Client: The target is large ribosomal subunit protein uL29 from Acidobacteriota, and the site is a mostly helical stretch running into a loop.

Target sequence: MAKKNIAKLRNMSPEALQKEELGLREEIWKLRIQLTTGQLQDPQKVRRVRQDLARVLTIRREVEMQAARTSES

The starting minibinder, 78 residues long: SEEEERKLRKLEALVELLRRTGLEFVELMSEERFREAKEEVLEYVDKVFKGLDVEEYKEAIREIFDESFERVMRERAQ

In silico complex, binder last:
Amino acid sequence: MAKKNIAKLRNMSPEALQKEELGLREEIWKLRIQLTTGQLQDPQKVRRVRQDLARVLTIRREVEMQAARTSES
Amino acid sequence: SEEEERKLRKLEALVELLRRTGLEFVELMSEERFREAKEEVLEYVDKVFKGLDVEEYKEAIREIFDESFERVMRERAQ
Repeated sequence: MAKKNIAKLRNMSPEALQKEELGLREEIWKLRIQLTTGQLQDPQKVRRVRQDLARVLTIRREVEMQAARTSES
Repeated sequence: SEEEERKLRKLEALVELLRRTGLEFVELMSEERFREAKEEVLEYVDKVFKGLDVEEYKEAIREIFDESFERVMRERAQ
């Protein structure tokens, strides 16, 4: 499982970032099912995927703030 | 047996997890993806808890998914 690189995320379009967010949220849900039923070998994976989601949300917020500033001018 | 009881407690915990979180994912999923996810969870239960009497729990899971979906669809129609 590869950790998302912030530089890679910043090069993604807003649409691609939205799709990434939805995919990570579904992955977290599936991992919680596996954890609850004792099928998840690495319990820290939920935390790592949540960290990836947090990075995506941060970049999305930055892009939204920058777009708002540009439209004002 | 103790092992079977331990597995049934995990299945009960799964049902509780789905009851608590079902609405969160319905709002994010298309109708098609939602129907697929429901079947994937039911198949997962059959696989992981093979040999146990799981039908009551599977019915509860179906109800959770269906009720969550019906609620979201009603809210969208308003």

How do they meet?

Consultant: Every structure and binding change here is a computational prediction, not an observation. The binder's leucines and aromatic rings cover target Trp29, Ile33 and Thr37. Alongside, binder Arg33 and Glu40 form salt bridges with target Glu26 and Lys30, respectively.

Client: What happens with threonine 21 to glycine, glycine 22 to leucine and tyrosine 44 to lysine in the binder?

Consultant: That mutant is predicted to bind more weakly. Leu22 reaches target Trp29, but Lys44 trades tyrosine's packing and hydrogen bond with target Thr37 for a hydrogen bond to Gln39. Binder Lys10 and Leu14 also leave Thr37, so uncovering it may be the cost.

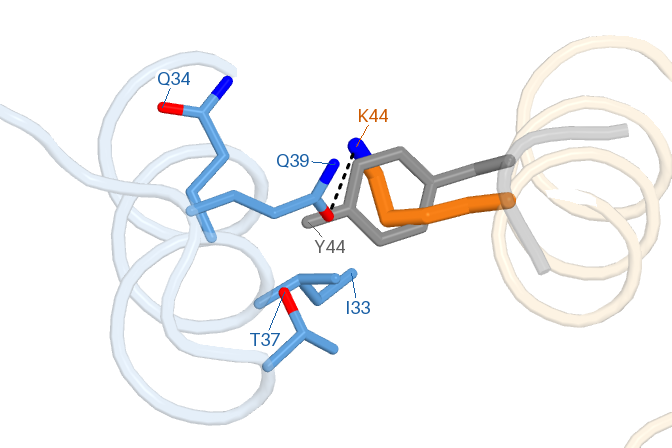
Tyrosine 44 to lysine, with the old side chain gray, the new one orange, and target Ile33, Gln34, Thr37 and Gln39 blue. Throughout, dashed lines are the polar contacts of just the one model drawn; the discussion ignores those that don't recur across predictions.

Client: And lysine 10 to leucine, alanine 13 to valine and phenylalanine 49 to tryptophan?

Consultant: Together they are expected to hurt badly. Val13 gains packing against target Thr36 and Trp49 still meets Thr37, but Leu10 only grazes those threonines. Lost contact or the bulkier ring could be responsible.

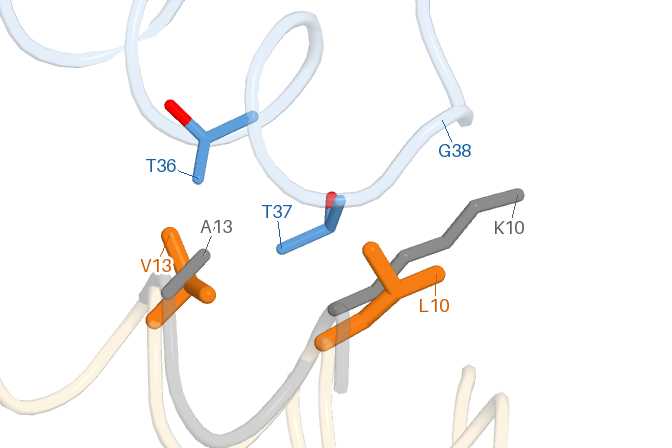
Lysine 10 to leucine and alanine 13 to valine, near target Thr36, Thr37 and Gly38.

Client: What about lysine 10 to arginine alone?

Consultant: It is predicted to be tolerated, with no gain, so the start remains the running best. Both side chains are long and positive, and both rest against target Thr37.

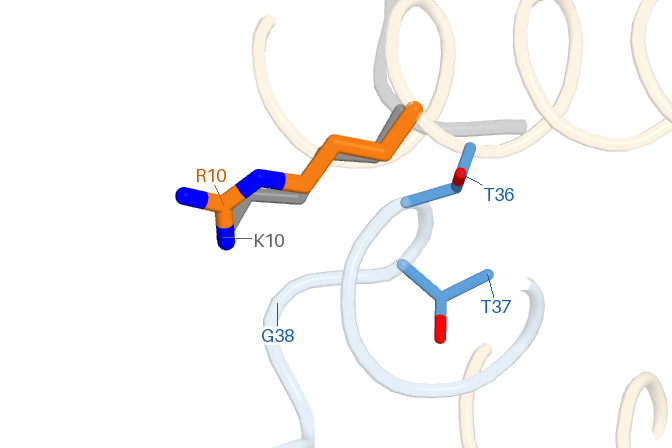
Lysine 10 to arginine, near target Thr36, Thr37 and Gly38.

Client: Leucine 14 to isoleucine?

Consultant: Much weaker binding is predicted. This first-helix position keeps target Ile33 and Thr37 and adds Thr36, so the contacts don't explain it. Perhaps isoleucine's branch next to the backbone fits the helix poorly.

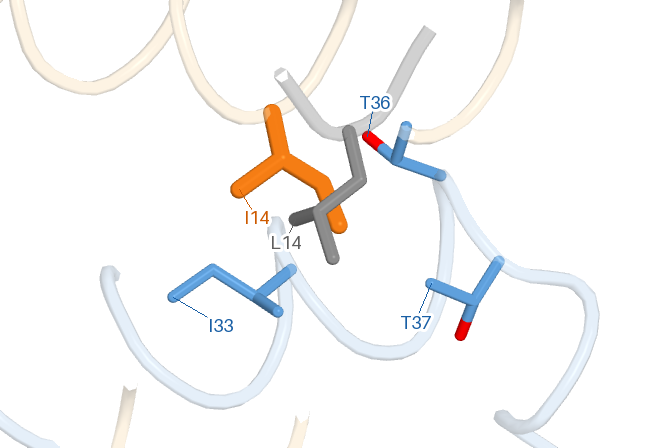
Leucine 14 to isoleucine, beside target Ile33, Thr36 and Thr37.

Client: Leucine 18 to phenylalanine?

Consultant: The swap is expected to be neutral and isn't kept. The ring covers target Trp29 and Ile33 as leucine does, suggesting room for either hydrophobic shape.

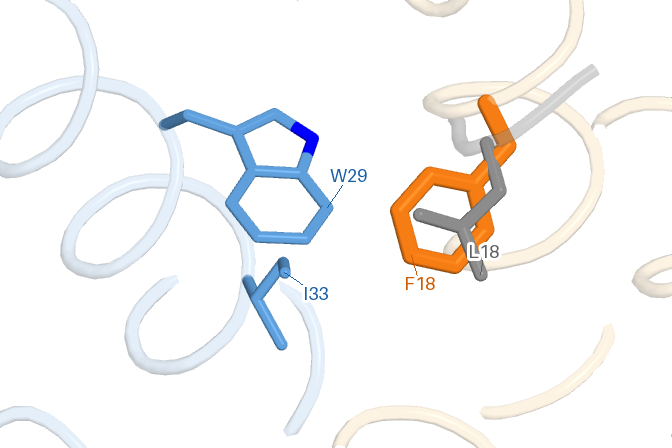
Leucine 18 to phenylalanine, beside target Trp29 and Ile33.

Client: Phenylalanine 25 to glutamine?

Consultant: This mutant is predicted to bind more tightly and becomes the running best. Gln25, in the first helix, keeps target Trp29 but releases target Arg25. Binder Thr21 gains a hydrogen bond to Trp29, binder Ala37 and Val41 lose contact with that ring, and binder Arg33 settles against target Glu26. The slimmer, polar side chain may let the binder sit differently around the tryptophan.

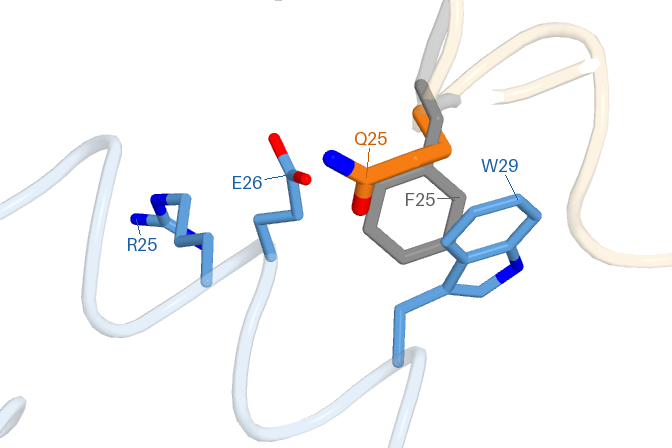
Phenylalanine 25 to glutamine, beside target Arg25, Glu26 and Trp29.

Client: On that background, leucine 18 to lysine, arginine 33 to histidine and glutamate 40 to arginine?

Consultant: The combination is predicted to be severely damaging, and no reliable bound arrangement emerges. Plausibly, it puts a charge against target Trp29 and Ile33 while disrupting both salt bridges.

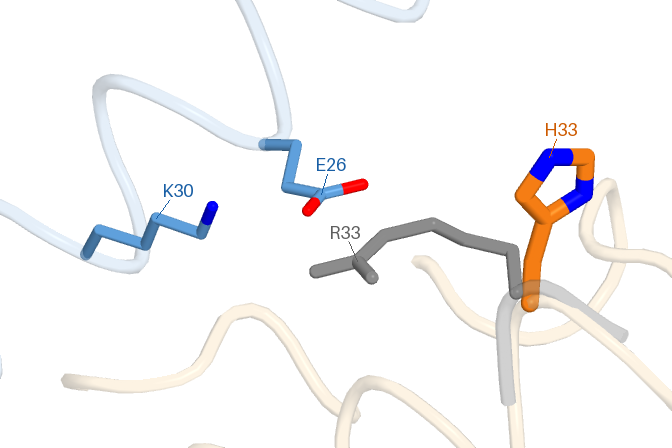
Arginine 33 to histidine, with the mutant laid onto the earlier design's pose, near target Glu26 and Lys30.

Client: Leucine 14 to asparagine?

Consultant: That is expected to hurt greatly, leaving the binder's placement uncertain. A small polar amide is probably a poor substitute for leucine against target Ile33 and Thr37. Taken with isoleucine, it suggests that shape and hydrophobicity both matter.

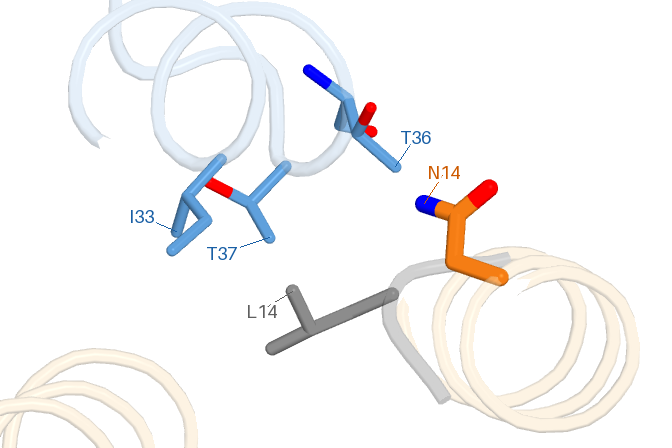
Leucine 14 to asparagine, superimposed on the earlier design's pose, near target Ile33, Thr36 and Thr37.

Client: How about leucine 17 to tyrosine, leucine 28 to tyrosine and phenylalanine 49 to asparagine?

Consultant: Binding is predicted to weaken. Tyr28 keeps target Leu22 and Arg25, but Tyr17 loses target Ile33 and Asn49 loses Thr37. Binder Thr21's hydrogen bond also goes. New packing from binder Met29 and Ala37 against target Trp29 apparently doesn't compensate.

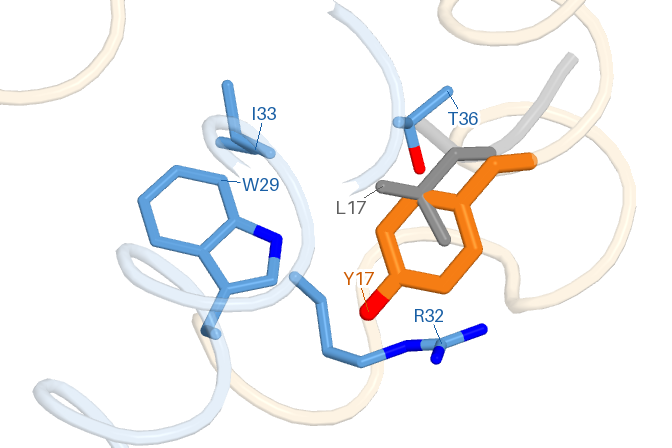
Leucine 17 to tyrosine, near target Trp29, Arg32, Ile33 and Thr36.

Client: Arginine 33 to histidine, valine 48 to asparagine and phenylalanine 65 to methionine?

Consultant: This mutant is predicted to bind far more weakly. His33 hydrogen-bonds to target Glu26 without the salt bridge, and Asn48 only brushes target Gln39, though Met65 retains Trp29. Binder Leu18 leaves target Ile33, and Thr21's hydrogen bond disappears. Any of these losses could contribute.

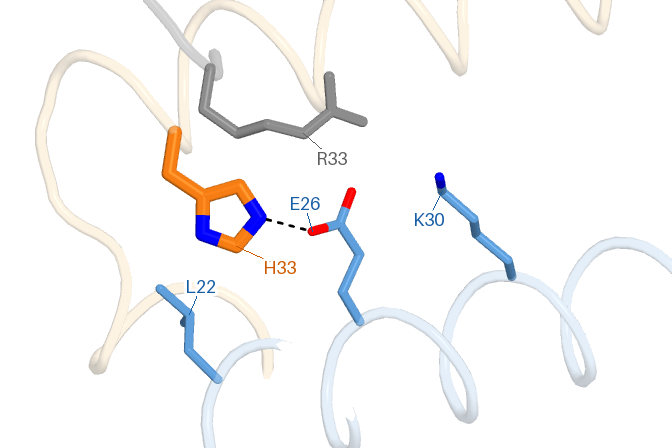
Arginine 33 to histidine, near target Leu22, Glu26 and Lys30.

Client: Arginine 20 to leucine, glutamine 25 to glutamate and glutamate 40 to arginine?

Consultant: They are predicted to be very damaging together. Leu20 removes a positive charge near target Arg32, which Glu25 now bridges. Arg40 pairs with target Glu26 but sits near positive Lys30. Meanwhile, binder Leu17 and Leu18 lose target Ile33, and binder Thr21 loses its hydrogen bond, which may outweigh the new charge pairs.

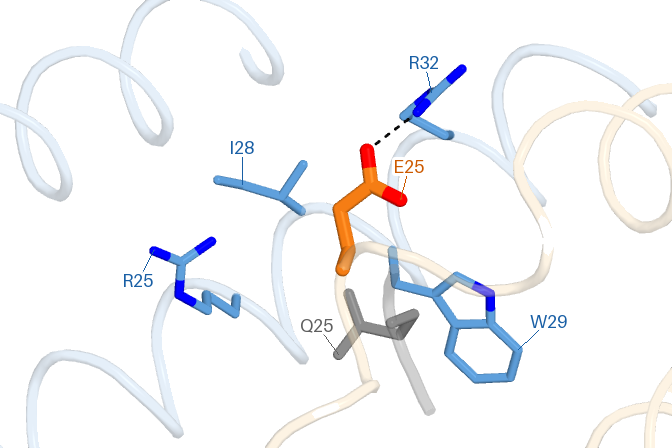
Glutamine 25 to glutamate, with the old binder laid onto the new pose, near target Arg25, Ile28, Trp29 and Arg32.

Client: Arginine 33 to phenylalanine, glutamate 40 to glutamine and tyrosine 44 to glutamine?

Consultant: These are expected to hurt severely, with no dependable structure for the complex. The binder's second helix gives up both bridging charges and the ring covering target Ile33, Gln34 and Thr37. Their individual costs can't be separated.

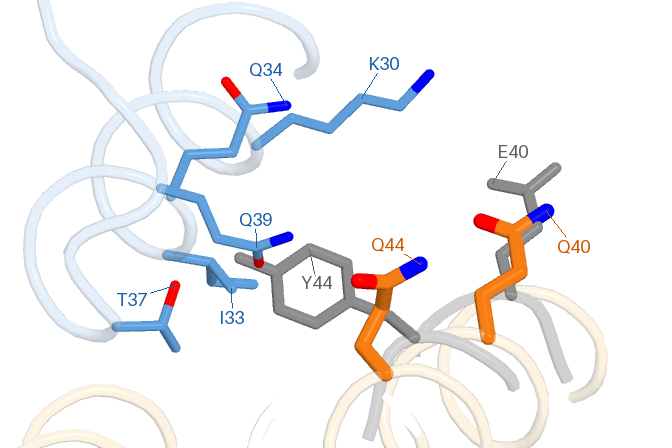
Tyrosine 44 to glutamine and glutamate 40 to glutamine, near target Lys30, Ile33, Gln34 and Thr37.

Client: Glutamate 12 to alanine, glutamate 27 to alanine and tyrosine 57 to histidine?

Consultant: These are expected to help, and all three join the running best. None holds a steady target contact before or after. Binder Glu40 no longer sits near negative target Glu26, and alanine generally favors helices, so the benefit may be indirect. No single swap can take the credit.

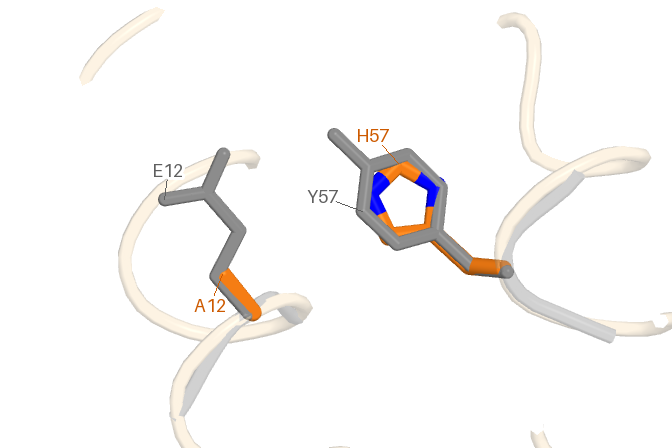
Glutamate 12 to alanine and tyrosine 57 to histidine, with no target residue close enough to draw.

Client: Glutamate 24 to proline?

Consultant: The prediction is weaker binding. Unlike glutamate, Pro24 meets target Trp29, as do binder Leu23 and Val41 now. However, binder Leu17 and Leu18 lose target Ile33, and Thr21's hydrogen bond breaks. Proline may distort the first helix.

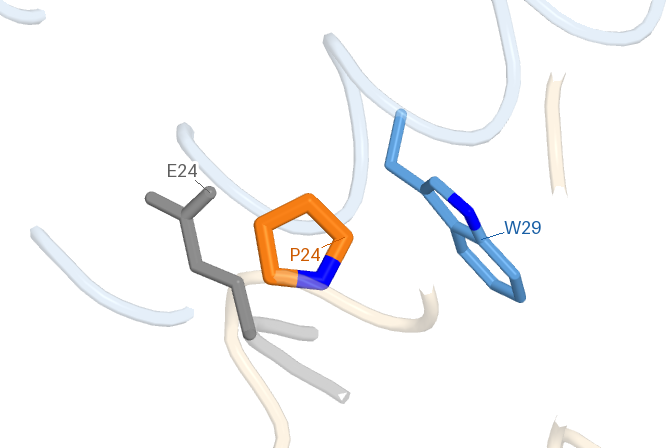
Glutamate 24 to proline, beside target Trp29.

Client: Glutamate 16 to arginine?

Consultant: Binding is predicted to stay about level, so glutamate remains. Neither side chain engages the target consistently.

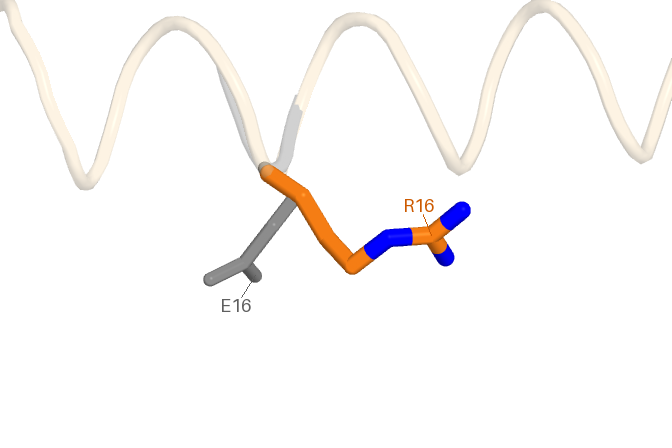
Glutamate 16 to arginine, with no target residue near enough to show.

Client: Arginine 33 to lysine, valine 48 to glutamine and phenylalanine 65 to tyrosine?

Consultant: Far weaker binding is expected. Lys33 keeps the salt bridge to target Glu26 but not arginine's packing, Gln48 still meets target Gln39, and Tyr65, in the third helix, scarcely reaches Trp29. Preserving charge or aromatic character may not preserve fit.

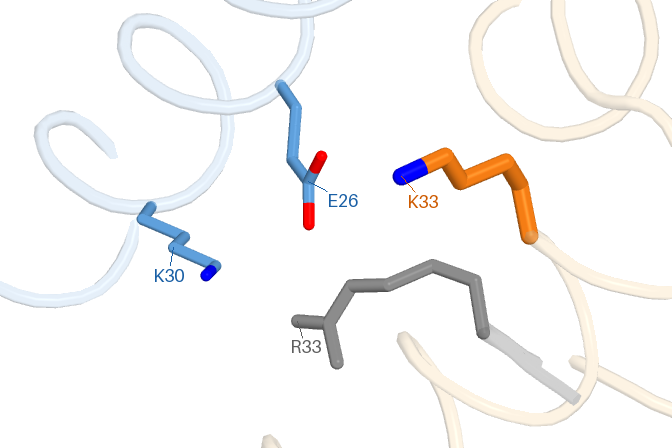
Arginine 33 to lysine, beside target Glu26 and Lys30.

Client: Glutamate 5 to arginine?

Consultant: It is predicted to be tolerated, without benefit, and isn't carried forward. This position early in the first helix has no lasting target contact with either charge.

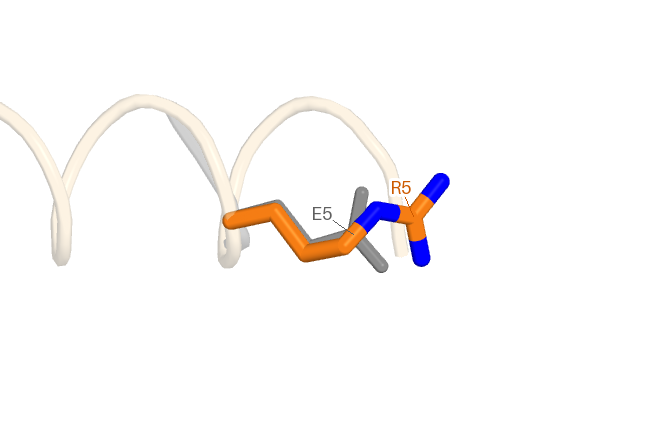
Glutamate 5 to arginine, with no target residue within drawing range.

Client: Which design is best overall?

Consultant: The one combining phenylalanine 25 to glutamine, glutamate 12 to alanine, glutamate 27 to alanine and tyrosine 57 to histidine. It is predicted to bind more tightly than the start, with a confidently modelled interface.

Its sequence: SEEEERKLRKLAALVELLRRTGLEQVALMSEERFREAKEEVLEYVDKVFKGLDVEEHKEAIREIFDESFERVMRERAQ

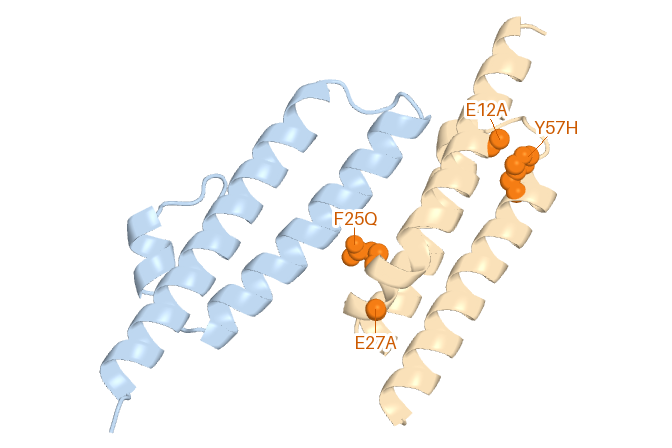
The whole final complex, with the target pale blue, the binder pale orange and side chains that differ from the start as orange spheres.

Client: So what does this target want?

Consultant: The predictions favor hydrophobic cover over target Trp29, Ile33 and Thr37. On the binder, that means leucine at 14 and leucine or phenylalanine at 18, with lysine or arginine at 10. Glutamine is preferred to phenylalanine at 25, possibly because it lets Thr21 hydrogen-bond to the target's tryptophan.

Less certainly, since the evidence comes from combined swaps, they favor keeping binder Leu17, Tyr44, Val48, Phe49 and Phe65 for packing, and Arg33 and Glu40 opposite target Glu26 and Lys30. Away from the interface, they favor Ala12, Ala27 and His57 as a set. They argue against isoleucine or asparagine at 14, proline at 24, and gaining new contacts at the price of uncovering target Ile33.